The starting design is a 126-residue nanobody (VHH) that has no reliably predicted way of sitting on its target, a DUF406 domain-containing protein from Vibrionaceae. All structures here are computed, and the binding effects estimated from them have not been tested by experiment.

Target sequence: MTIEKEEYQVCDACGVSAEMGFIIKENDDTADVKVFANGKDALEIELSNYLALAKEVNANYKVETTPVNADSTELTARIQFECSAEKLIFELRSRSLAK

Starting nanobody: QVQLVESGGALVQPGGSLRLSCAASGFDPDKYIFRWYRQAPGKEREWVAAIWWAVGLTTYEDSVKGRFTISRDDARNTVYLQMNSLKPEDTAVYYCAALYIGPPYRGADPSDYQHWGQGTQVTVSS

Backbone model:
């Protein structure tokens, strides 16, 4: 079975990609995070723990979040890294934040 | 000692622009979310915009989105609020606040979570 050939990416955190010859799809570099807490402050404090981990993986990550207000109980963040290896590292390290 | 000092409030005409400053001292800004709030006479204080200092994420209340921009100057430990297309309903006292997001304050002592400046008056009137 032949894997579809796509352009692969190299990132600083990965350090290795040209030797693998595998396909890295663009959407594989984005991690989705759901945070549950009561109210805007609690949600944003919990989000901040995930952002600190993301910065350790790659300081140039990008993030978007859903709007939250005082009545919100959930926040969703999409964190985009430079390659899928960075996303996987982030997801592994962030397991202790998810309950 | 943690201090936040706002400045730049003024009287401006509708449609005008103004930049507020919030100078932060006495703490590591990387550990904080910086926020602007405003309070109009007879109204409750409302959130306007926020910036996570360390990562640069910005968020805005819907009524100011596209008109206001929050930003930071790393060299001066200062947060700005650029306000464009000002309207009479933007008239308020504007407050800078800093919400601590680092350990060990998570769940330990809520009195240290947020610090406030003294406020600066913005008046939009013809």
């Amino acid at each position: 079975m032949t894997i579809e050939k796509e352009e692969y990416q190299v990132c600083d955190a990965c350090g290795v990609s040209a030797e693998m010859g595998f396909i890295i799809k663009e959407n594989d570099d984005t991690a989705d995070v759901k945070v549950f807490a009561n109210g805007k402050d609690a949600l944003e404090i919990e989000l901040s723990n995930y952002l600190a981990l993301a910065k350790e993986v790659n300081a140039n990550y990008k993030v978007e979040t859903t709007p939250v207000n005082a009545d919100s109980t959930e926040l969703t963040a999409r964190i985009q890294f430079e390659c899928s290896a960075e996303k996987l590292i982030f997801e592994l390290r962030s397991r202790s934040l998810a309950k | 000692q943690v201090q936040l000092v706002e400045s730049g409030g003024a009287l401006v005409q509708p449609g005008g622009s103004l930049r507020l400053s919030c100078a932060a001292s006495g703490f590591d800004p990387d550990k904080y979310i910086f926020r602007w709030y405003r309070q109009a006479p007879g109204k409750e204080r409302e959130w306007v915009a926020a910036i996570w200092w360390a990562v640069g994420l910005t968020t805005y209340e819907d009524s100011v989105k596209g008109r206001f921009t929050i930003s930071r100057d790393d060299a001066r430990n200062t947060v700005y609020l650029q306000m464009n297309s000002l309207k009479p309903e933007d008239t308020a006292v504007y407050y800078c606040a800093a919400l601590y997001i680092g350990p060990p304050y998570r769940g330990a002592d809520p009195s240290d979570y947020q610090h406030w400046g003294q406020g600066t008056q913005v008046t939009v009137s013809s």

Residues are numbered sequentially along each chain, not by an antibody scheme. Each round makes a replacement in the baseline, the best binder so far.

Round 1 replaces W with T at position 52, in CDR2, and the variant is predicted to bind worse. A large aromatic side chain becomes a small polar one, but neither design settles convincingly on the target, so no particular contact accounts for the loss.

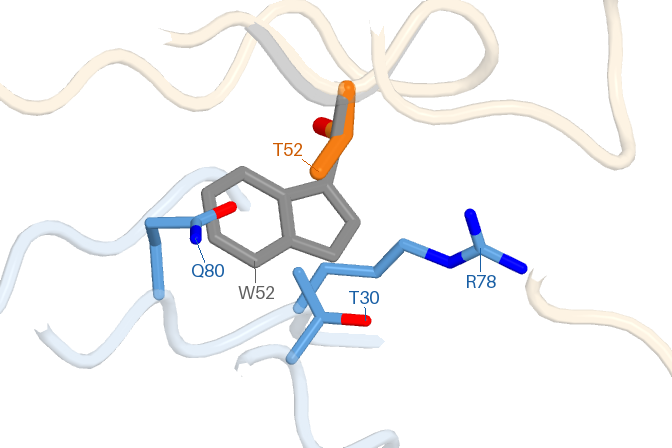
W to T at position 52 near target T30, R78 and Q80, with the old binder overlaid on the new pose (old side chain gray, new orange, target residues blue). In every panel, a dashed line is a polar contact in that particular model; the text counts only contacts that most of the models share.

Round 2, I to K at position 101 in CDR3, gives a poorer predicted binder. The replacement trades a branched hydrocarbon for a flexible, positively charged side chain. The binder's placement is uncertain before and after, which leaves the cause open.

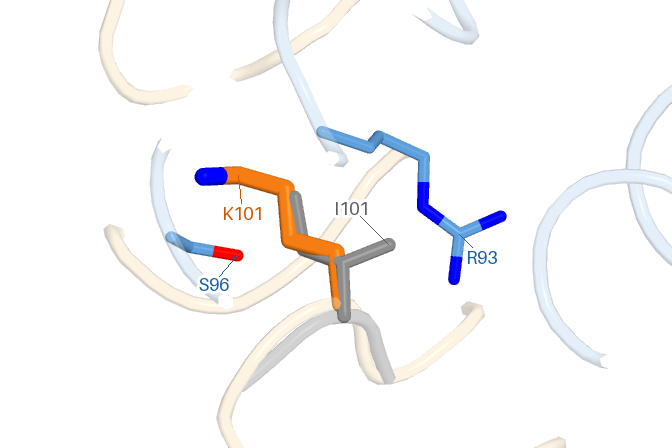
I to K at position 101 near target R93 and S96, with the old binder overlaid on the new pose.

Round 3 tries W to Y at position 52 and is predicted to bind worse. Again there is no dependable pose to interpret. Both T and Y fall short here, which suggests that even another aromatic ring does not supply what tryptophan does.

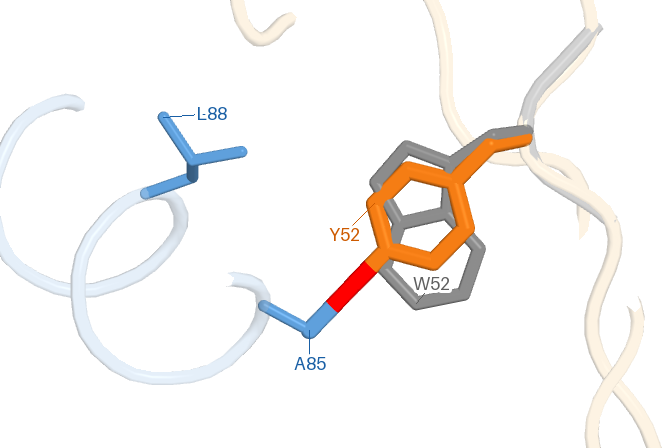
W to Y at position 52 near target A85 and L88, with the old binder overlaid on the new pose.

In round 4, V to T at position 55 in CDR2 makes a poorer predicted binder. Threonine keeps roughly the shape of valine while exchanging a methyl for a hydroxyl. That hints at a preference for a nonpolar side chain, though neither model is firm enough to show a partner.

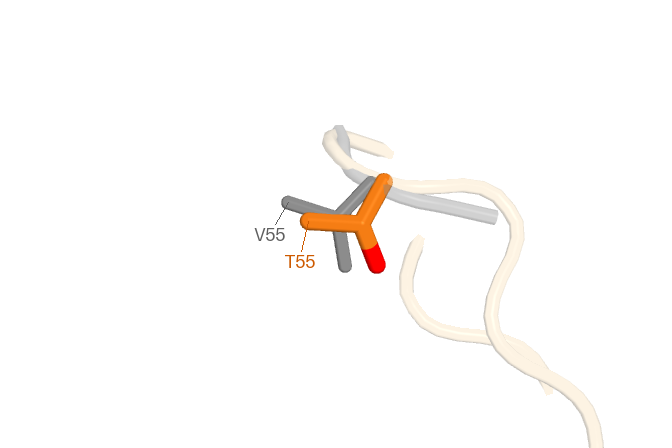
V to T at position 55, with the old binder overlaid on the new pose and no target residue close enough to draw.

Round 5 changes L to H at position 99 in CDR3, and the result is predicted to bind worse. A polar ring takes the place of an aliphatic side chain. With both designs lacking a defined position on the target, contacts offer no explanation, and the starting design is still the baseline.

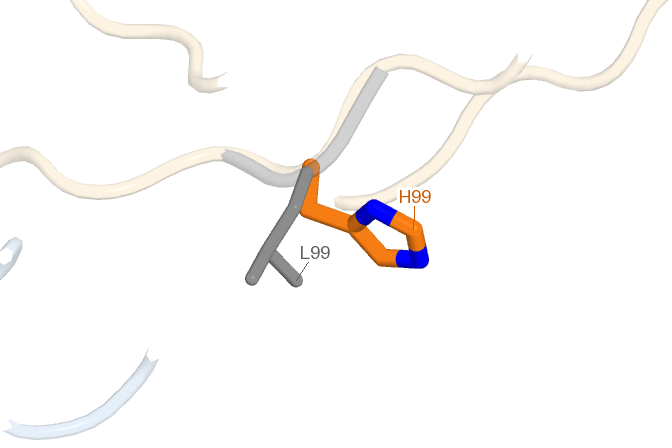
L to H at position 99, with the old binder overlaid on the new pose and no target residue in drawing range.

Round 6, R to S at position 106 in CDR3, yields a better predicted binder. The nanobody now takes up an interpretable pose, with its V55 against target L51 and its L57 against target L51 and V63. S106 itself makes no consistent contact with the target, so the benefit is probably indirect: the bulk or charge of arginine may have hindered docking or favored another loop shape. S106 joins the baseline.

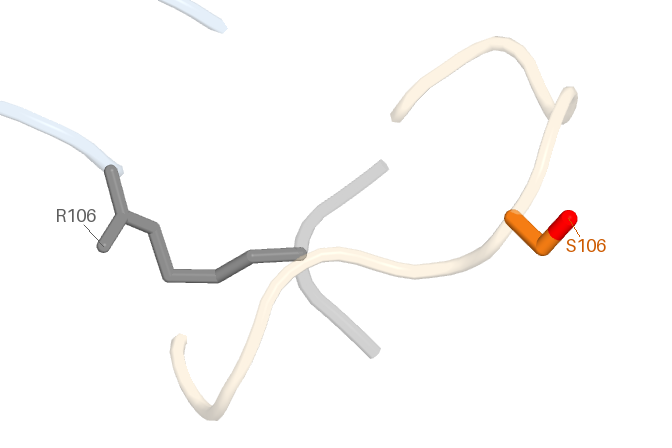
R to S at position 106, with the old binder overlaid on the new pose and no target residue near enough to show.

Round 7 tries V to A at position 55, and the variant is predicted to bind much worse. In the baseline, valine rests against L51 on a target helix; with alanine, the binder can no longer be placed reliably. The two lost methyl groups may supply hydrophobic contact on which this baseline depends.

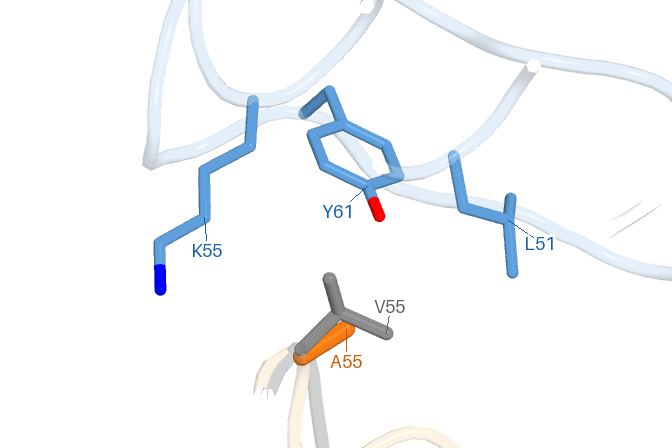
V to A at position 55 near target L51, K55 and Y61, with the variant overlaid on the earlier pose.

Round 8, L to V at position 57 in CDR2, produces a much poorer predicted binder. Leucine spans target L51 in the helix and V63 in a strand, whereas the variant has no settled pose. Valine is also hydrophobic, but it is shorter and branches nearer the backbone, so it plausibly cannot reach across this patch.

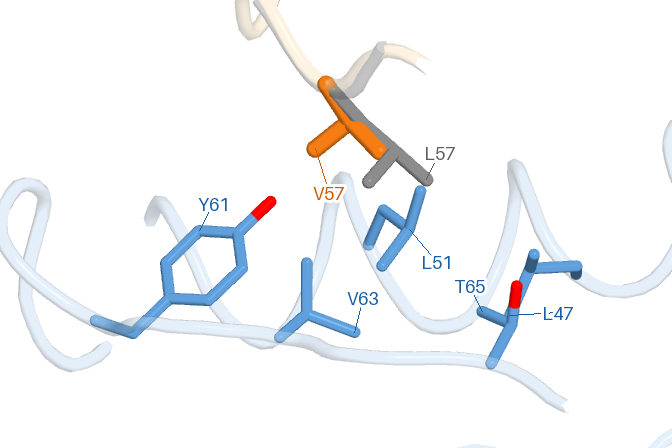
L to V at position 57 near target L47, L51, Y61, V63 and T65, with the variant overlaid on the earlier pose.

With V to W at position 55, the round 9 design is predicted to bind much worse. Valine's contact with target L51 gives way to an uncertain placement of the whole binder. The indole ring may be too large for the space, and added hydrophobic surface is of little use if it cannot fit.

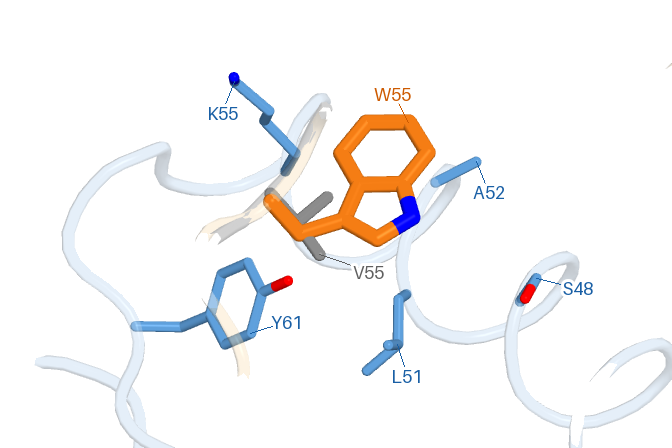
V to W at position 55, shown with target S48, L51, A52, K55 and Y61.

Round 10 changes G to P at position 56 in CDR2 and gives a much better predicted binder. Glycine has no persistent partner, while proline lies against Y61 in a target loop. Nearby, binder L57 gains contact with target T65, and binder W52 loses its contact with target L51. Proline offers a nonpolar ring that suits an aromatic neighbor, and it also restricts the backbone, so both packing and loop stiffening may contribute. The baseline now carries P56 and S106.

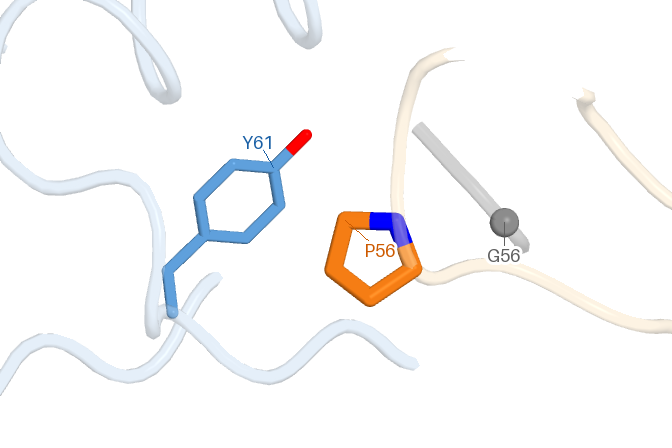
G to P at position 56, shown with target Y61.

In round 11, V to I at position 55 makes a much poorer predicted binder. Valine in this baseline nestles among target L51, K55 and Y61, and the isoleucine variant has no trustworthy pose. That one extra carbon costs so much suggests a tight space, in keeping with the result for tryptophan.

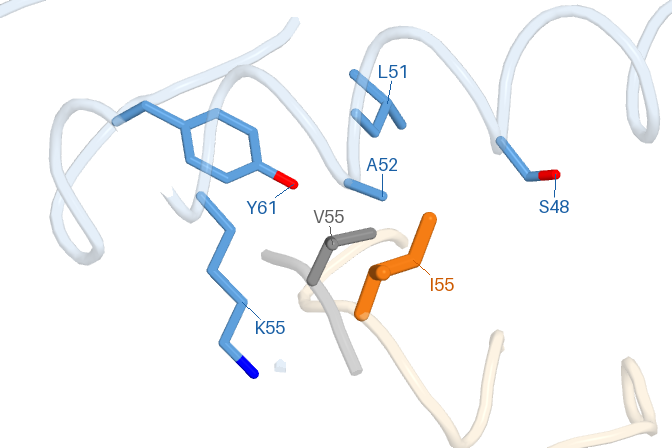
V to I at position 55, shown with target S48, L51, A52, K55 and Y61.

Round 12, I to Q at position 33 in CDR1, is predicted to bind much worse. Isoleucine leans on target E44, and with glutamine the docking becomes uncertain. A glutamate has a nonpolar stem as well as a charged tip, so a firm hydrophobic neighbor may suit it better here than a flexible amide does.

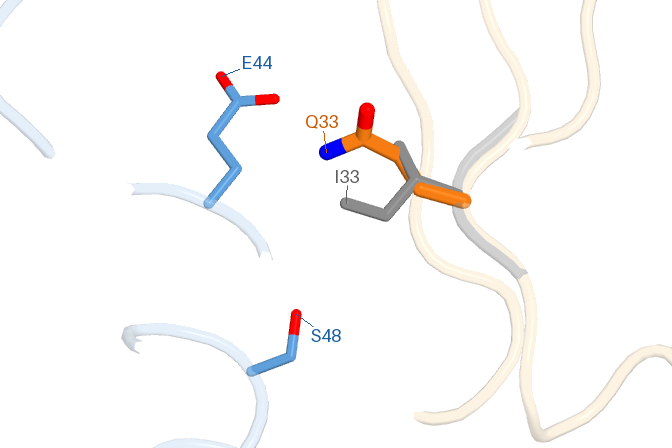
I to Q at position 33 near target E44 and S48, with the variant overlaid on the earlier pose.

Round 13 tries Q to I at position 114 in CDR3, and predicted binding is about the same. Glutamine has no regular target partner, and isoleucine only grazes target D41. Binder Y105 picks up contact with target I45, and binder P110 with target D41 and A42, yet these additions bring no clear advantage. Position 114 appears peripheral, and the baseline keeps Q114.

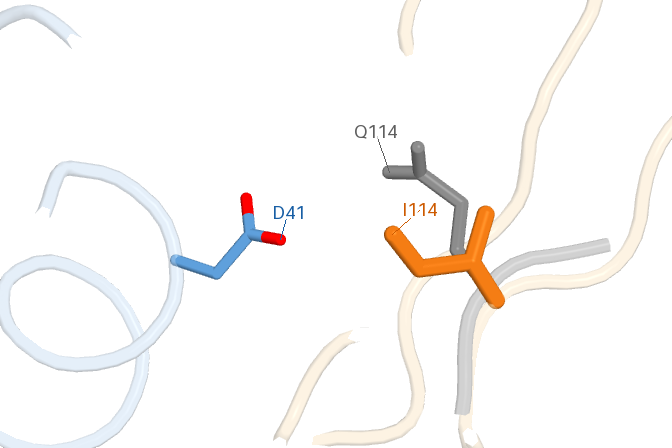
Q to I at position 114, shown with target D41.

Round 14 changes P to A at position 56, giving a much poorer predicted binder. The packing against target Y61 disappears, and alanine finds no lasting contact in its place. Glycine and alanine both trail proline by a wide margin, which points to the ring itself, through its contact surface, its hold on the backbone or both.

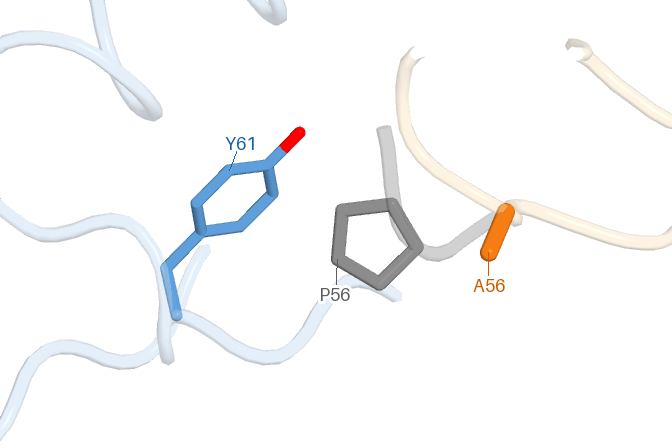
P to A at position 56, shown with target Y61.

In round 15, the design with R to N at position 35 in CDR1 is predicted to bind much worse. Arginine forms salt bridges with target D41 and E44, about one helical turn apart. Asparagine is neutral and much shorter, and the variant loses its defined pose, suggesting that this charge pairing anchors the binder.

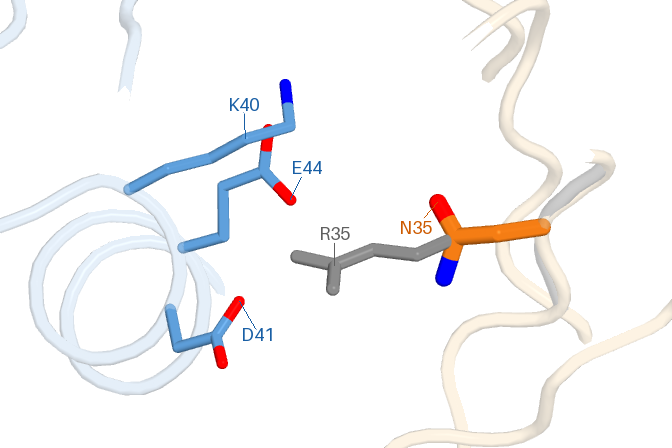
R to N at position 35 near target K40, D41 and E44, with the variant overlaid on the earlier pose.

Round 16, R to E at position 35, also gives a much poorer predicted binder, with no reliable placement. Glutamate cannot form the salt bridges to target D41 and E44 and would be expected to repel both. Together, the two replacements argue for a long, positively charged side chain here.

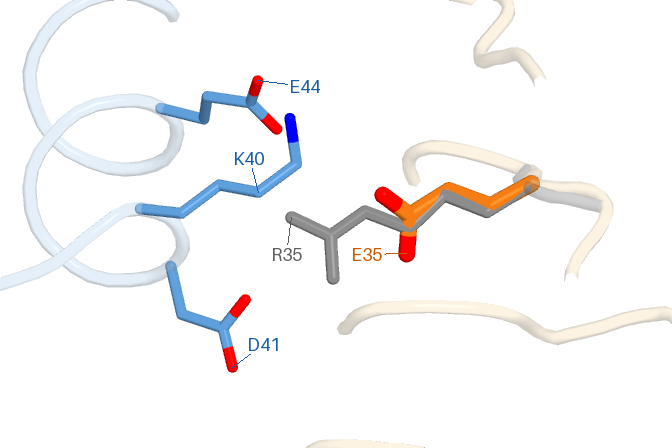
R to E at position 35 near target K40, D41 and E44, with the variant overlaid on the earlier pose.

Round 17 tries W to N at position 52, and the variant is predicted to bind much worse. Tryptophan lies against target E44 and hydrogen-bonds to target S48; with asparagine, the pose is unresolved. Asparagine can form hydrogen bonds but lacks the reach and broad face of the indole. A need for that particular combination would also fit the earlier results with T and Y.

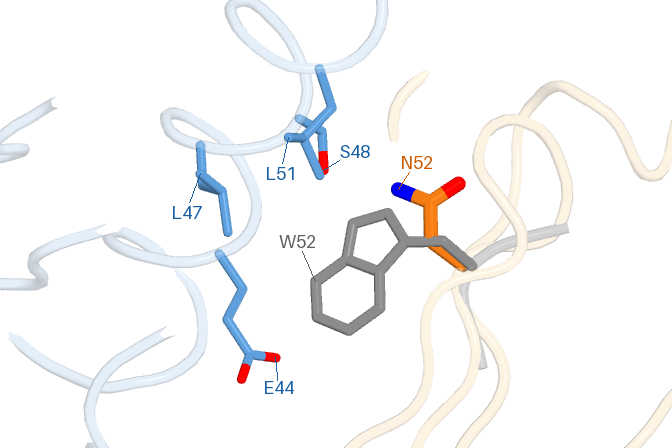
W to N at position 52 near target E44, L47, S48 and L51, with the variant overlaid on the earlier pose.

Round 18 changes V to A at position 55 and gives a better predicted binder. Valine touches target L51, K55 and Y61, while alanine keeps only L51. Binder W52 regains its packing on target L51, binder L57 loses contact with that residue, and the backbone hydrogen bond from binder A54 to target K55 disappears. A55 is carried forward.

The same replacement is strongly unfavorable in round 7, and the two backgrounds differ only in having G or P at position 56. One reading is that, once proline braces the loop against target Y61, valine's bulk is dispensable and a smaller neighbor lets binder W52 settle more closely. The contacts alone do not establish this, but the comparison does show that the preference at 55 depends on 56.

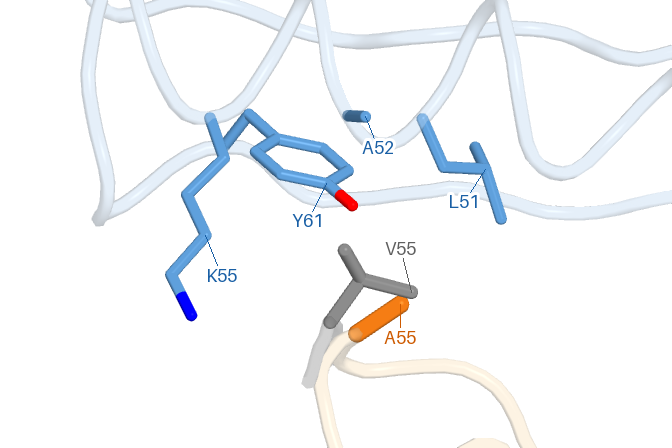
V to A at position 55, shown with target L51, A52, K55 and Y61.

Round 19, A to D at position 54 in CDR2, leaves predicted binding essentially unchanged. Alanine only brushes target K55, whereas aspartate packs against it and forms a salt bridge. The attraction may be offset by the cost of stripping water from the two charges, as often happens at exposed sites. The baseline keeps A54.

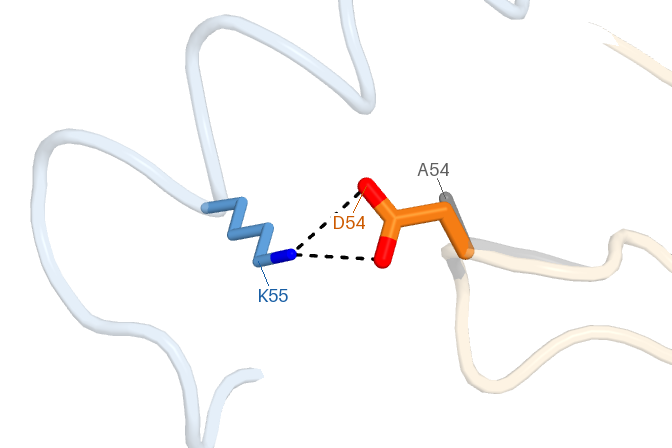
A to D at position 54, shown with target K55.

The best design overall is the one from round 18, a much better predicted binder than the start, with a confidently modelled interface. It carries R to S at position 106, G to P at position 56 and V to A at position 55.

Final nanobody: QVQLVESGGALVQPGGSLRLSCAASGFDPDKYIFRWYRQAPGKEREWVAAIWWAAPLTTYEDSVKGRFTISRDDARNTVYLQMNSLKPEDTAVYYCAALYIGPPYSGADPSDYQHWGQGTQVTVSS

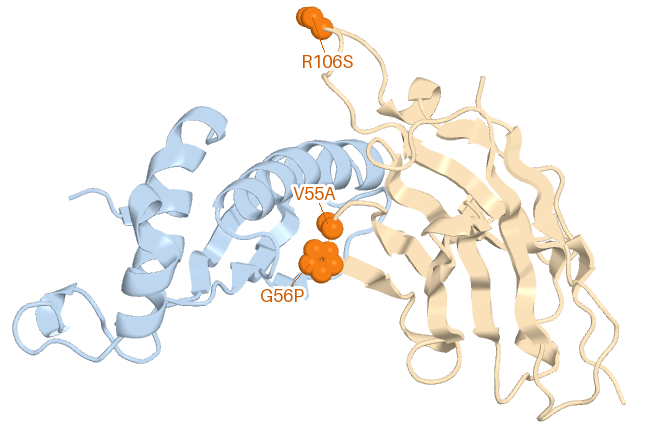
The whole final complex, with the target pale blue, the binder pale orange and the side chains that differ from the start as orange spheres.

The predictions favor a binder that follows the target's helical surface from K40 to L51 and extends onto the neighboring Y61, V63 and T65. At the acidic end, they call for a long positive side chain, binder R35, to pair with target D41 and E44. Nonpolar side chains surround this pairing: binder I33 meets target E44, L99 meets target D41 and I45, and I101 meets target I45 and S48. Binder W47, in the framework, rests on target K40, and binder P110 on target A42 and I45, although neither position is varied here.

In CDR2, the models prefer tryptophan at 52, which covers target E44 and L51 while hydrogen-bonding to target S48. They favor proline at 56 against target Y61, leucine at 57 reaching target V63 and T65, and a small nonpolar residue at 55 against target L51, where alanine is preferred to valine only with P56 beside it. In CDR3, serine is favored over arginine at 106 despite having no stable partner.

The predictions count against neutralizing or reversing the charge at binder position 35, putting polar residues at 33, 99 or 101, shrinking W52 or L57, removing the proline at 56, and making 55 polar or larger than valine. Extra contacts from the replacements at 54 and 114 bring no clear predicted gain, so the models favor a close fit among the CDR2 residues over simply touching more of the target.